The target is the ribonuclease VapC from Cyanophyceae: MTYLLDSNVCIRLINNSSRAVTTRLAAQQPEDIYVSTITQLELYYGAYRSAQHSRNLEILQRFFSQFTIISLEPETARVAGRIRAELAAIGKPIGPNDLQIAAIAVANNLILVTHNVREFNRVNGLLLEDWDQEEA

The starting nanobody, numbered sequentially along its chain, is: QVQLQESGGGLVQPGGSLRLSCAASGSTFDFPLTGWYRQVPGKERELVATIDSDDDAKFADSARGRFTISRGNAKNTVYLQMNNLKPEDTAVYYCWSYGKDPDGFFTWGQGTQVTVSS

Here is the predicted structure of the unmutated complex.
Amino acid sequence: MTYLLDSNVCIRLINNSSRAVTTRLAAQQPEDIYVSTITQLELYYGAYRSAQHSRNLEILQRFFSQFTIISLEPETARVAGRIRAELAAIGKPIGPNDLQIAAIAVANNLILVTHNVREFNRVNGLLLEDWDQEEA
Amino acid sequence: QVQLQESGGGLVQPGGSLRLSCAASGSTFDFPLTGWYRQVPGKERELVATIDSDDDAKFADSARGRFTISRGNAKNTVYLQMNNLKPEDTAVYYCWSYGKDPDGFFTWGQGTQVTVSS
């Protein structure tokens, strides 16, 4: 099983604020875990806004080094355009960063790990898991 | 930087016991969450047990009642006591730890083989 982590899941891991998420990830092989450059953008933005940006940048660089980084490729952009048009047609748009994350997951057959199931459930062809459920 | 080394695996008869140890190297290391998983080749990994920094232990259904997990006094060692072992417990057992440096690092051990057969 190959997974793409959303930004909030990454934050929970960094802060160790969810035992369920951390425990579930620990049972995965590192090469099966992906983080998008969109998530990197969001978390680096947060780090540069903080009072401790040098420390927070170092934390992020170490965190990201454990996983495979994946970008929105040209063919993935076509998938993102389709998803955006489909959601617009039903009057339920998704945020532009979430759109790109969803498109990466769909185009690359990754299961998106997110707690924001209500937003992402609207995306056709997207497999979701919510790891915030309690497990051993 | 930090490395985990499992020990205590081996061959045991059904009904027997083994104690697995997971030792961490590093003088400034502190793990708020540690645990064990096991894997049989060709099968999915199975979480076995976890223990947090408050010594709160959780177990998979397959382990509950037979296994216990504990920390050593120095808090750089974790033990998995496995009692009443069954052939289906045969697997490679891996320890893992998460945290210390608030950058969210995972550290996995290299595994120790447990074989339960007559």

All structures and outcomes here come from computation, not from experiment.

Carrying Phe105 to Gln and Phe106 to Thr in CDR3, the nanobody is predicted to bind far more weakly than the start, which remains the current lead. Phe105 rests against target Arg62, Phe63 and Gln66, while Phe106 covers target Leu13, Thr22, Leu25 and Ala26. No reliable binding mode emerges, plausibly because smaller, polar side chains cover these surfaces poorly.

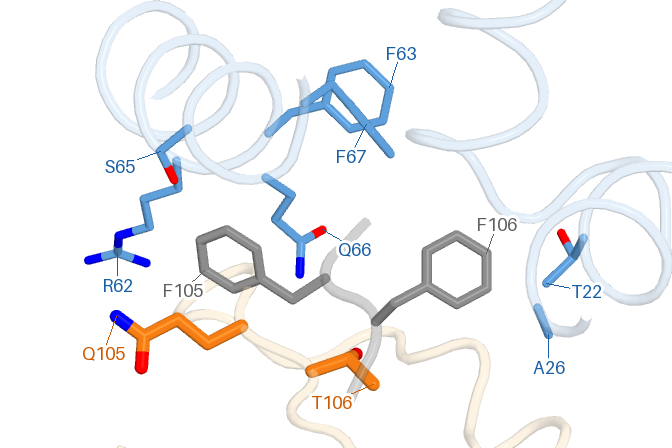
Phe105 to Gln and Phe106 to Thr are overlaid on the earlier pose near target Ala26, Phe63 and Gln66, with old side chains gray, new ones orange and target residues blue. Each close-up shows one of several predicted models, with close polar atoms joined by dashes; the text follows the consensus of the predictions, so the two can differ.

Thr34 to Ser with Lys100 to Arg gives better predicted binding, and this candidate becomes the current lead. Neither position steadily touches the target, before or after. Binder Pro102 gains contact with target Arg62 while binder Asp103 loses its salt bridge there, which does not clearly explain the gain.

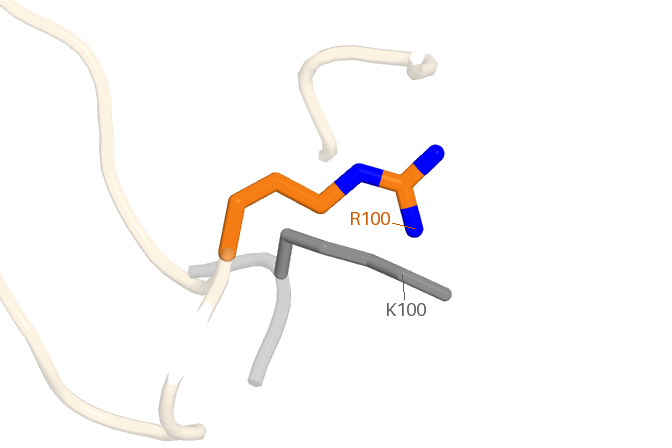
Lys100 to Arg is shown, with no target residue close enough to draw.

With Leu33 to Phe, Ile51 to Glu, Pro102 to Asn and Phe105 to Leu, modelled binding strength is far lower than for the current lead. Leu33 in CDR1 lies against target Arg19 and Thr22, and Pro102 and Phe105 both meet target Arg62. The candidate cannot be placed with confidence, so the cause stays open.

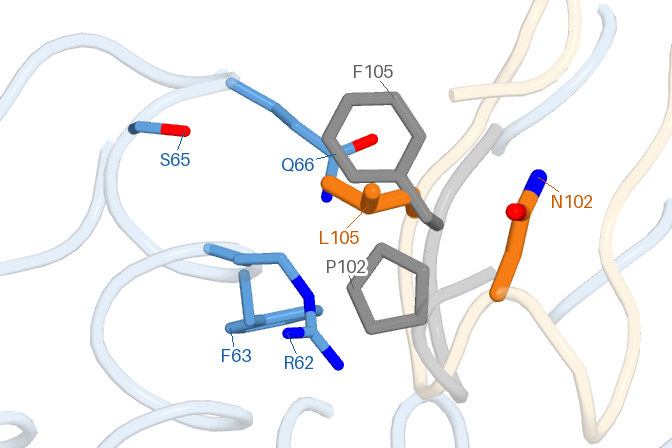
Phe105 to Leu and Pro102 to Asn appear beside target Arg62, Phe63 and Gln66.

Together, Pro32 to Leu, Tyr98 to Asp, Phe105 to Glu and Phe106 to Val are expected to make the binder stick far less tightly. Tyr98 in CDR3 hydrogen-bonds to the backbone of target Leu13 and leans on target Asn16 and Thr22. The pose becomes uncertain, perhaps because aromatic rings give way to acids and a short valine.

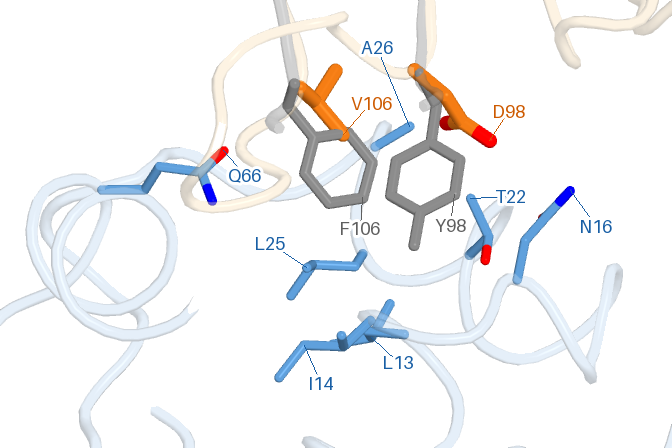
Phe106 to Val and Tyr98 to Asp are overlaid on the earlier pose near target Leu13, Asn16 and Thr22.

Carrying Lys58 to His and Phe106 to Met, the binder is greatly impaired in predicted binding, with no dependable pose. Lys58 in CDR2 lies along target Arg19 and forms a salt bridge with target Glu134. A mostly neutral histidine may forfeit that bridge, and flexible methionine may substitute poorly for a flat ring.

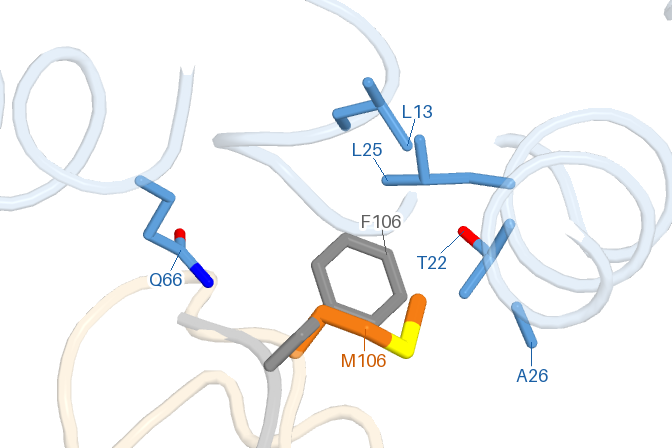
Phe106 to Met is shown with target Leu13, Leu25 and Ala26.

Against the current lead, Tyr98 to Asp with Pro102 to Leu computes as far worse and yields no trustworthy complex. Charged aspartate cannot donate tyrosine's hydrogen bond to the target backbone, although losing the rigid proline beside target Arg62 could also matter.

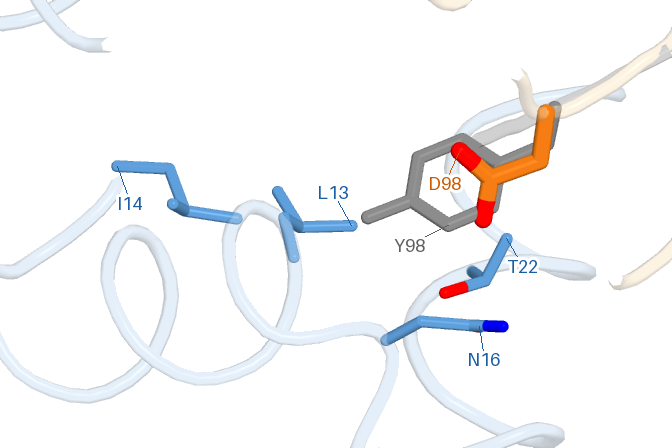
Tyr98 to Asp appears with target Leu13, Asn16 and Thr22.

Predicted affinity with Ile51 to Phe, Trp96 to Phe, Tyr98 to Arg and Asp101 to Gly is far lower. Trp96 in CDR3 covers target Thr23 and Ala26. A smaller ring might cover less, and glycine might loosen the loop, but without a credible pose these remain guesses.

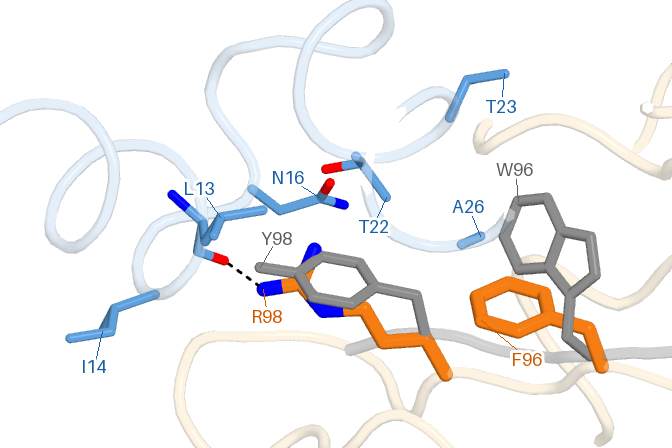
Tyr98 to Arg and Trp96 to Phe are shown near target Leu13, Thr23 and Ala26.

Pro32 to Leu, Asp101 to Glu, Asp103 to Leu and Gly104 to Gln make the binder stick more tightly in the model, and all enter the current lead. Asp101 had no steady partner, whereas the longer Glu101 forms a salt bridge with target Arg55. Asp103 only grazed the target, whereas Leu103 nestles against target Glu58, Ile59 and Arg62, and its backbone hydrogen-bonds to that arginine. Leucine probably suits the isoleucine and the hydrocarbon stems of its charged neighbours. Binder positions 32 and 104 keep their contacts, while binder Tyr98 and Arg100 gain hydrogen bonds to the backbone of target Ile14. No single replacement can be credited.

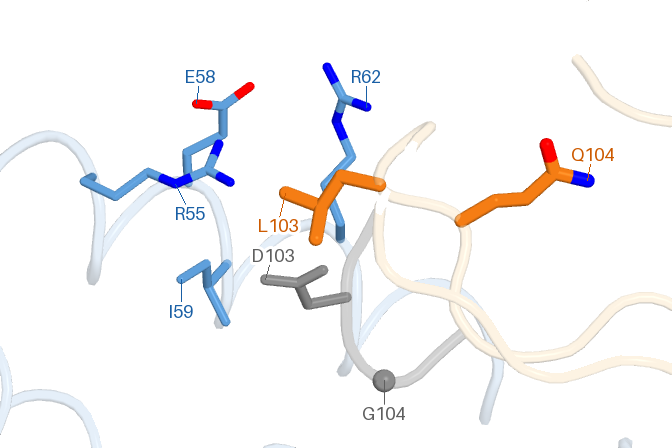
Asp103 to Leu and Gly104 to Gln appear by target Glu58, Ile59 and Arg62, with the old binder overlaid on the new pose.

Carrying Leu32 to Asp, Thr50 to Gln, Ile51 to Asp and Tyr98 to Met, the binder is predicted to be greatly weakened. Asp32 gains a salt bridge with target Arg19, but Gln50 loses threonine's hydrogen bonds to that residue, Met98 loses tyrosine's bonds to the target backbone, and the pose shifts. A new charge pair apparently cannot offset these losses.

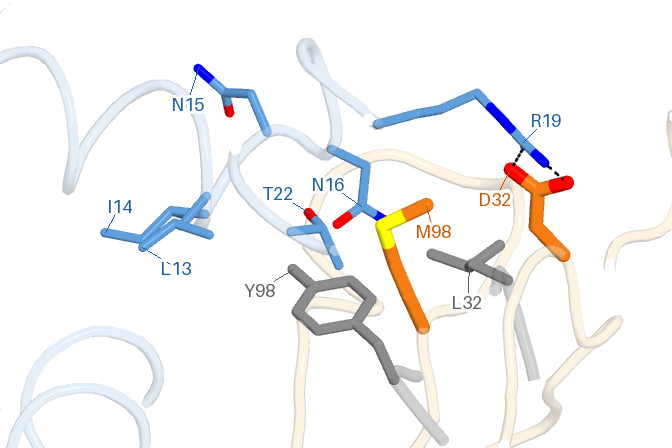
Tyr98 to Met and Leu32 to Asp are shown with target Leu13, Asn16 and Arg19.

Leu32 to Asn, Asp52 to Trp, Leu103 to Tyr and Phe105 to Leu compute as far worse than the current lead. Asn32 gains a hydrogen bond to target Asn16, but Trp52 cannot keep aspartate's salt bridge with target Arg19. Tyr103 loses target Glu58 and Ile59, and Leu105 loses target Ile14 and Phe63, so poorer packing may contribute too.

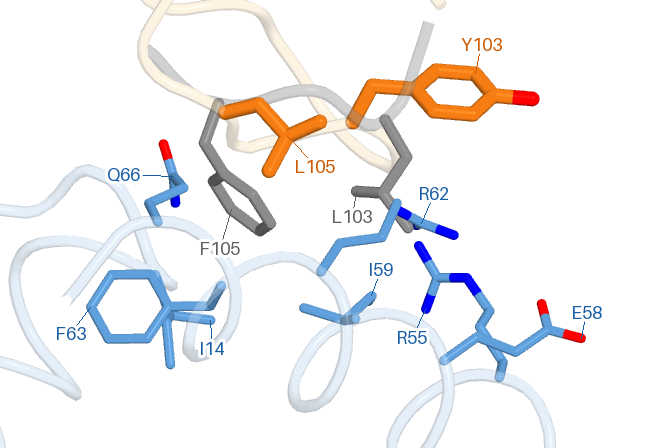
Phe105 to Leu and Leu103 to Tyr appear near target Ile59, Arg62 and Phe63.

Modelled binding strength for Tyr98 to Arg with Phe106 to Leu is lower than for the current lead. Arginine, also a hydrogen-bond donor, keeps the bonds to the backbone of target Leu13 and Ile14, though it no longer leans on target Asn16. Leu106 retains only target Leu25 and Ala26, giving up target Leu13, Thr22, Gln66 and Phe67, which suggests that it underfills the site.

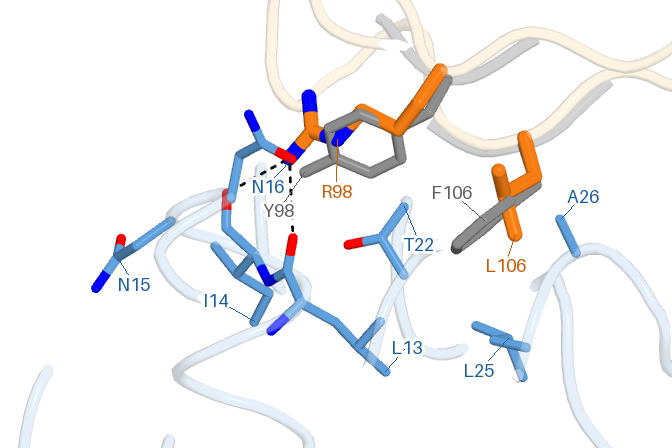
Phe106 to Leu and Tyr98 to Arg are shown with target Leu13, Ile14 and Leu25.

Leu33 to Phe alone is expected to make the binder stick far less tightly. The ring still meets target Arg19 and Thr22, but binder Arg45 and Arg100 lose hydrogen bonds to the target backbone, and binder Leu47 leaves target Ala27. The extra bulk may disturb how the whole nanobody sits.

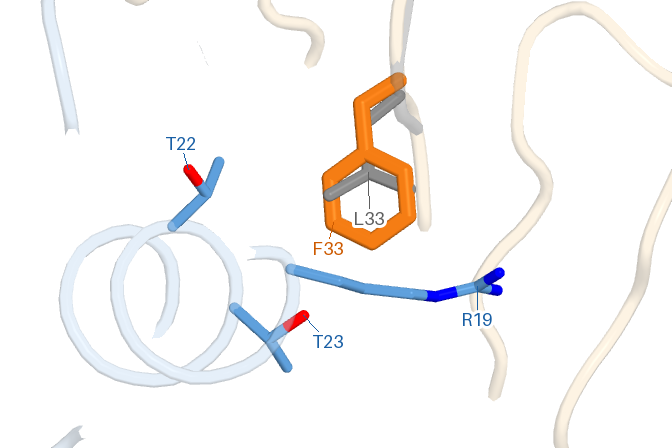
Leu33 to Phe appears beside target Arg19, Thr22 and Thr23.

Carrying Leu33 to Ile, Ile51 to Asn, Ala57 to Trp and Leu103 to Gly, the binder suffers a large predicted loss and finds no convincing pose. Ile51 and Ala57 only brush target Arg19. Glycine removes the side chain lying against target Glu58, Ile59 and Arg62, one possible cause among several.

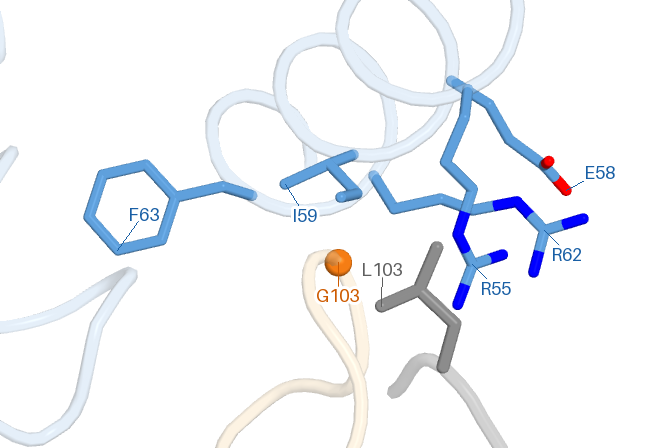
Leu103 to Gly is overlaid on the earlier pose near target Glu58, Ile59 and Arg62.

Compared with the current lead, Lys58 to Asp with Phe106 to Leu is predicted to be far worse. An acid near target Arg19 sounds attractive, yet Asp58 hardly reaches it, and binder Asp56 loses its salt bridge there. Leu106 again covers only target Leu25 and Ala26, so both replacements may cost something.

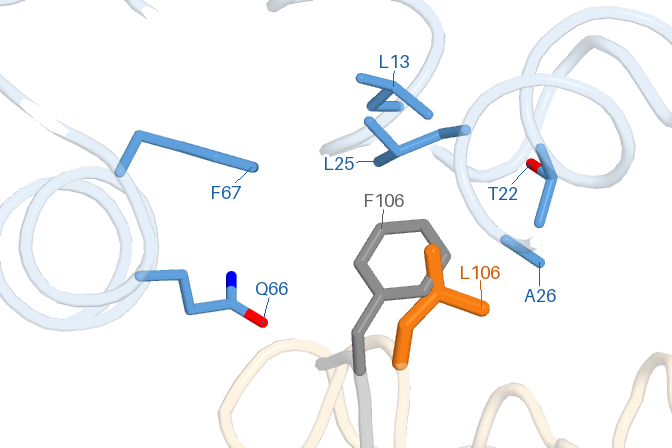
Phe106 to Leu is shown with target Leu25, Ala26 and Phe67.

Computed binding strength for Gly99 to Ser is higher, and this candidate becomes the current lead. Neither residue steadily contacts the target. The adjacent Tyr98 gains packing against target Leu13, while binder Thr50 loses its backbone hydrogen bond to target Arg19. Serine, being less flexible than glycine, may help by steadying CDR3.

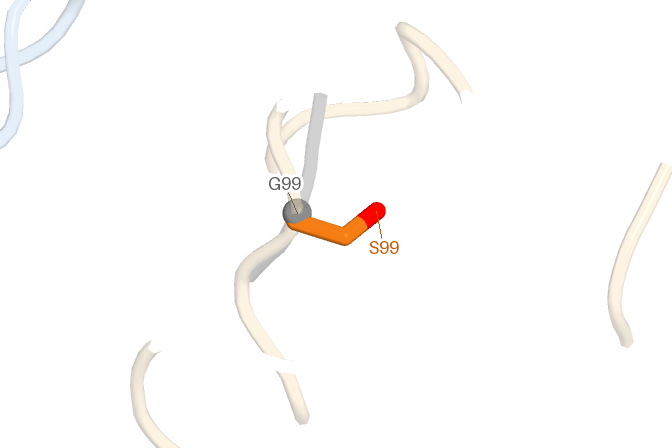
Gly99 to Ser is shown, with no target residue near enough to draw.

Asp52 to Tyr, Gln104 to Ser, Phe105 to Gln and Phe106 to Gln are expected to loosen the binder's hold greatly, and leave its placement unresolved. The likely reason is that they remove both an acid paired with target Arg19 and the rings covering the target's nonpolar surface.

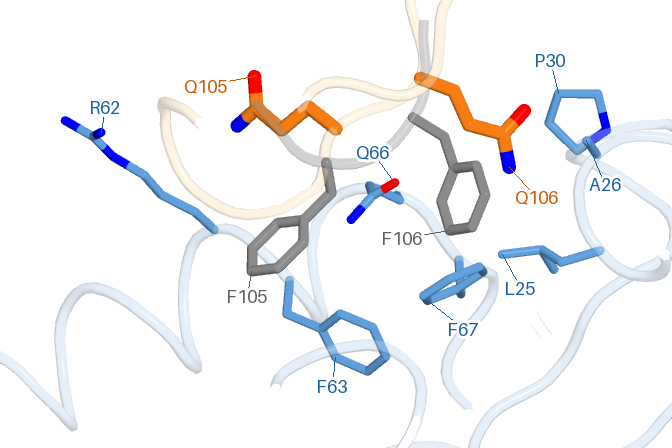
Phe105 to Gln and Phe106 to Gln appear near target Leu25, Phe63 and Phe67.

Carrying only Phe105 to Leu, the binder is predicted to bind far more weakly than the current lead. Leucine keeps target Phe63, reaches target Phe67 and hydrogen-bonds through its backbone to target Gln66, but gives up target Ile14 and Arg62. Binder Leu47 and Thr50 also lose their packing against target Thr23. Hydrophobicity alone seems insufficient here, and the ring's size and shape probably matter.

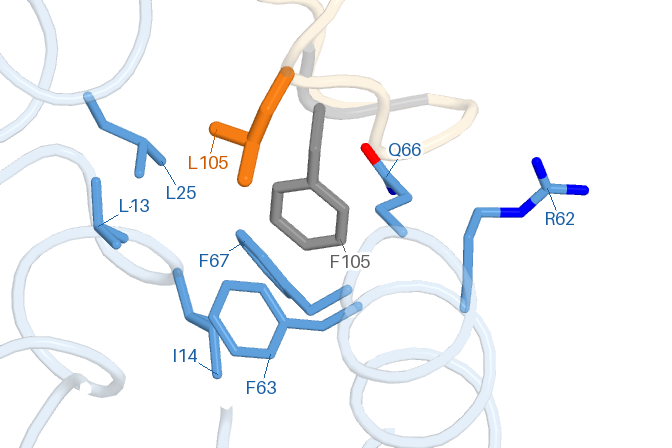
Phe105 to Leu is shown with target Ile14, Arg62, Phe63 and Phe67.

The best design combines Pro32 to Leu, Thr34 to Ser, Gly99 to Ser, Lys100 to Arg, Asp101 to Glu, Asp103 to Leu and Gly104 to Gln. It has a confidently modelled interface and is predicted to bind far better than the start: QVQLQESGGGLVQPGGSLRLSCAASGSTFDFLLSGWYRQVPGKERELVATIDSDDDAKFADSARGRFTISRGNAKNTVYLQMNNLKPEDTAVYYCWSYSREPLQFFTWGQGTQVTVSS

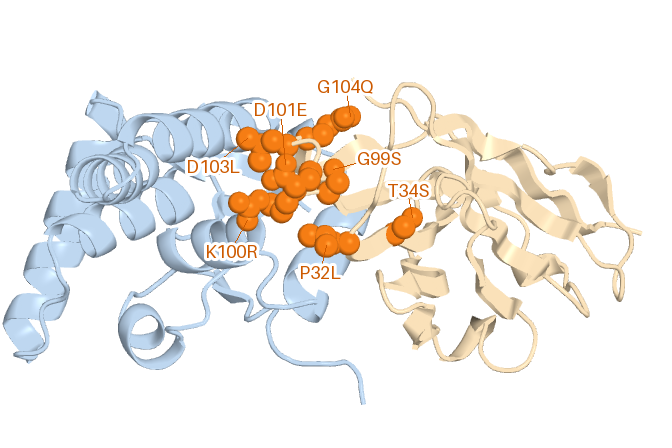
The final complex shows the target in pale blue and the binder in pale orange, with side chains that differ from the start as orange spheres.

Against this target, the predictions favor an aromatic CDR3, with Phe105 and Phe106 covering the target's helical surface and Tyr98 hydrogen-bonding to the backbone of target Leu13 and Ile14. They also favor Ser99 within that loop and, as part of a group of replacements, nonpolar Leu103 against target Ile59 and acidic Glu101 near target Arg55. Around target Arg19, they support keeping the binder's modestly sized Leu33, hydrogen-bonding Thr50 and acidic Asp52 and Asp56, with Lys58 reaching target Glu134. They disfavor phenylalanine at binder position 33, leucine at 105, and combinations that strip away the CDR3 rings or the polar partners of target Arg19, even when new contacts appear elsewhere.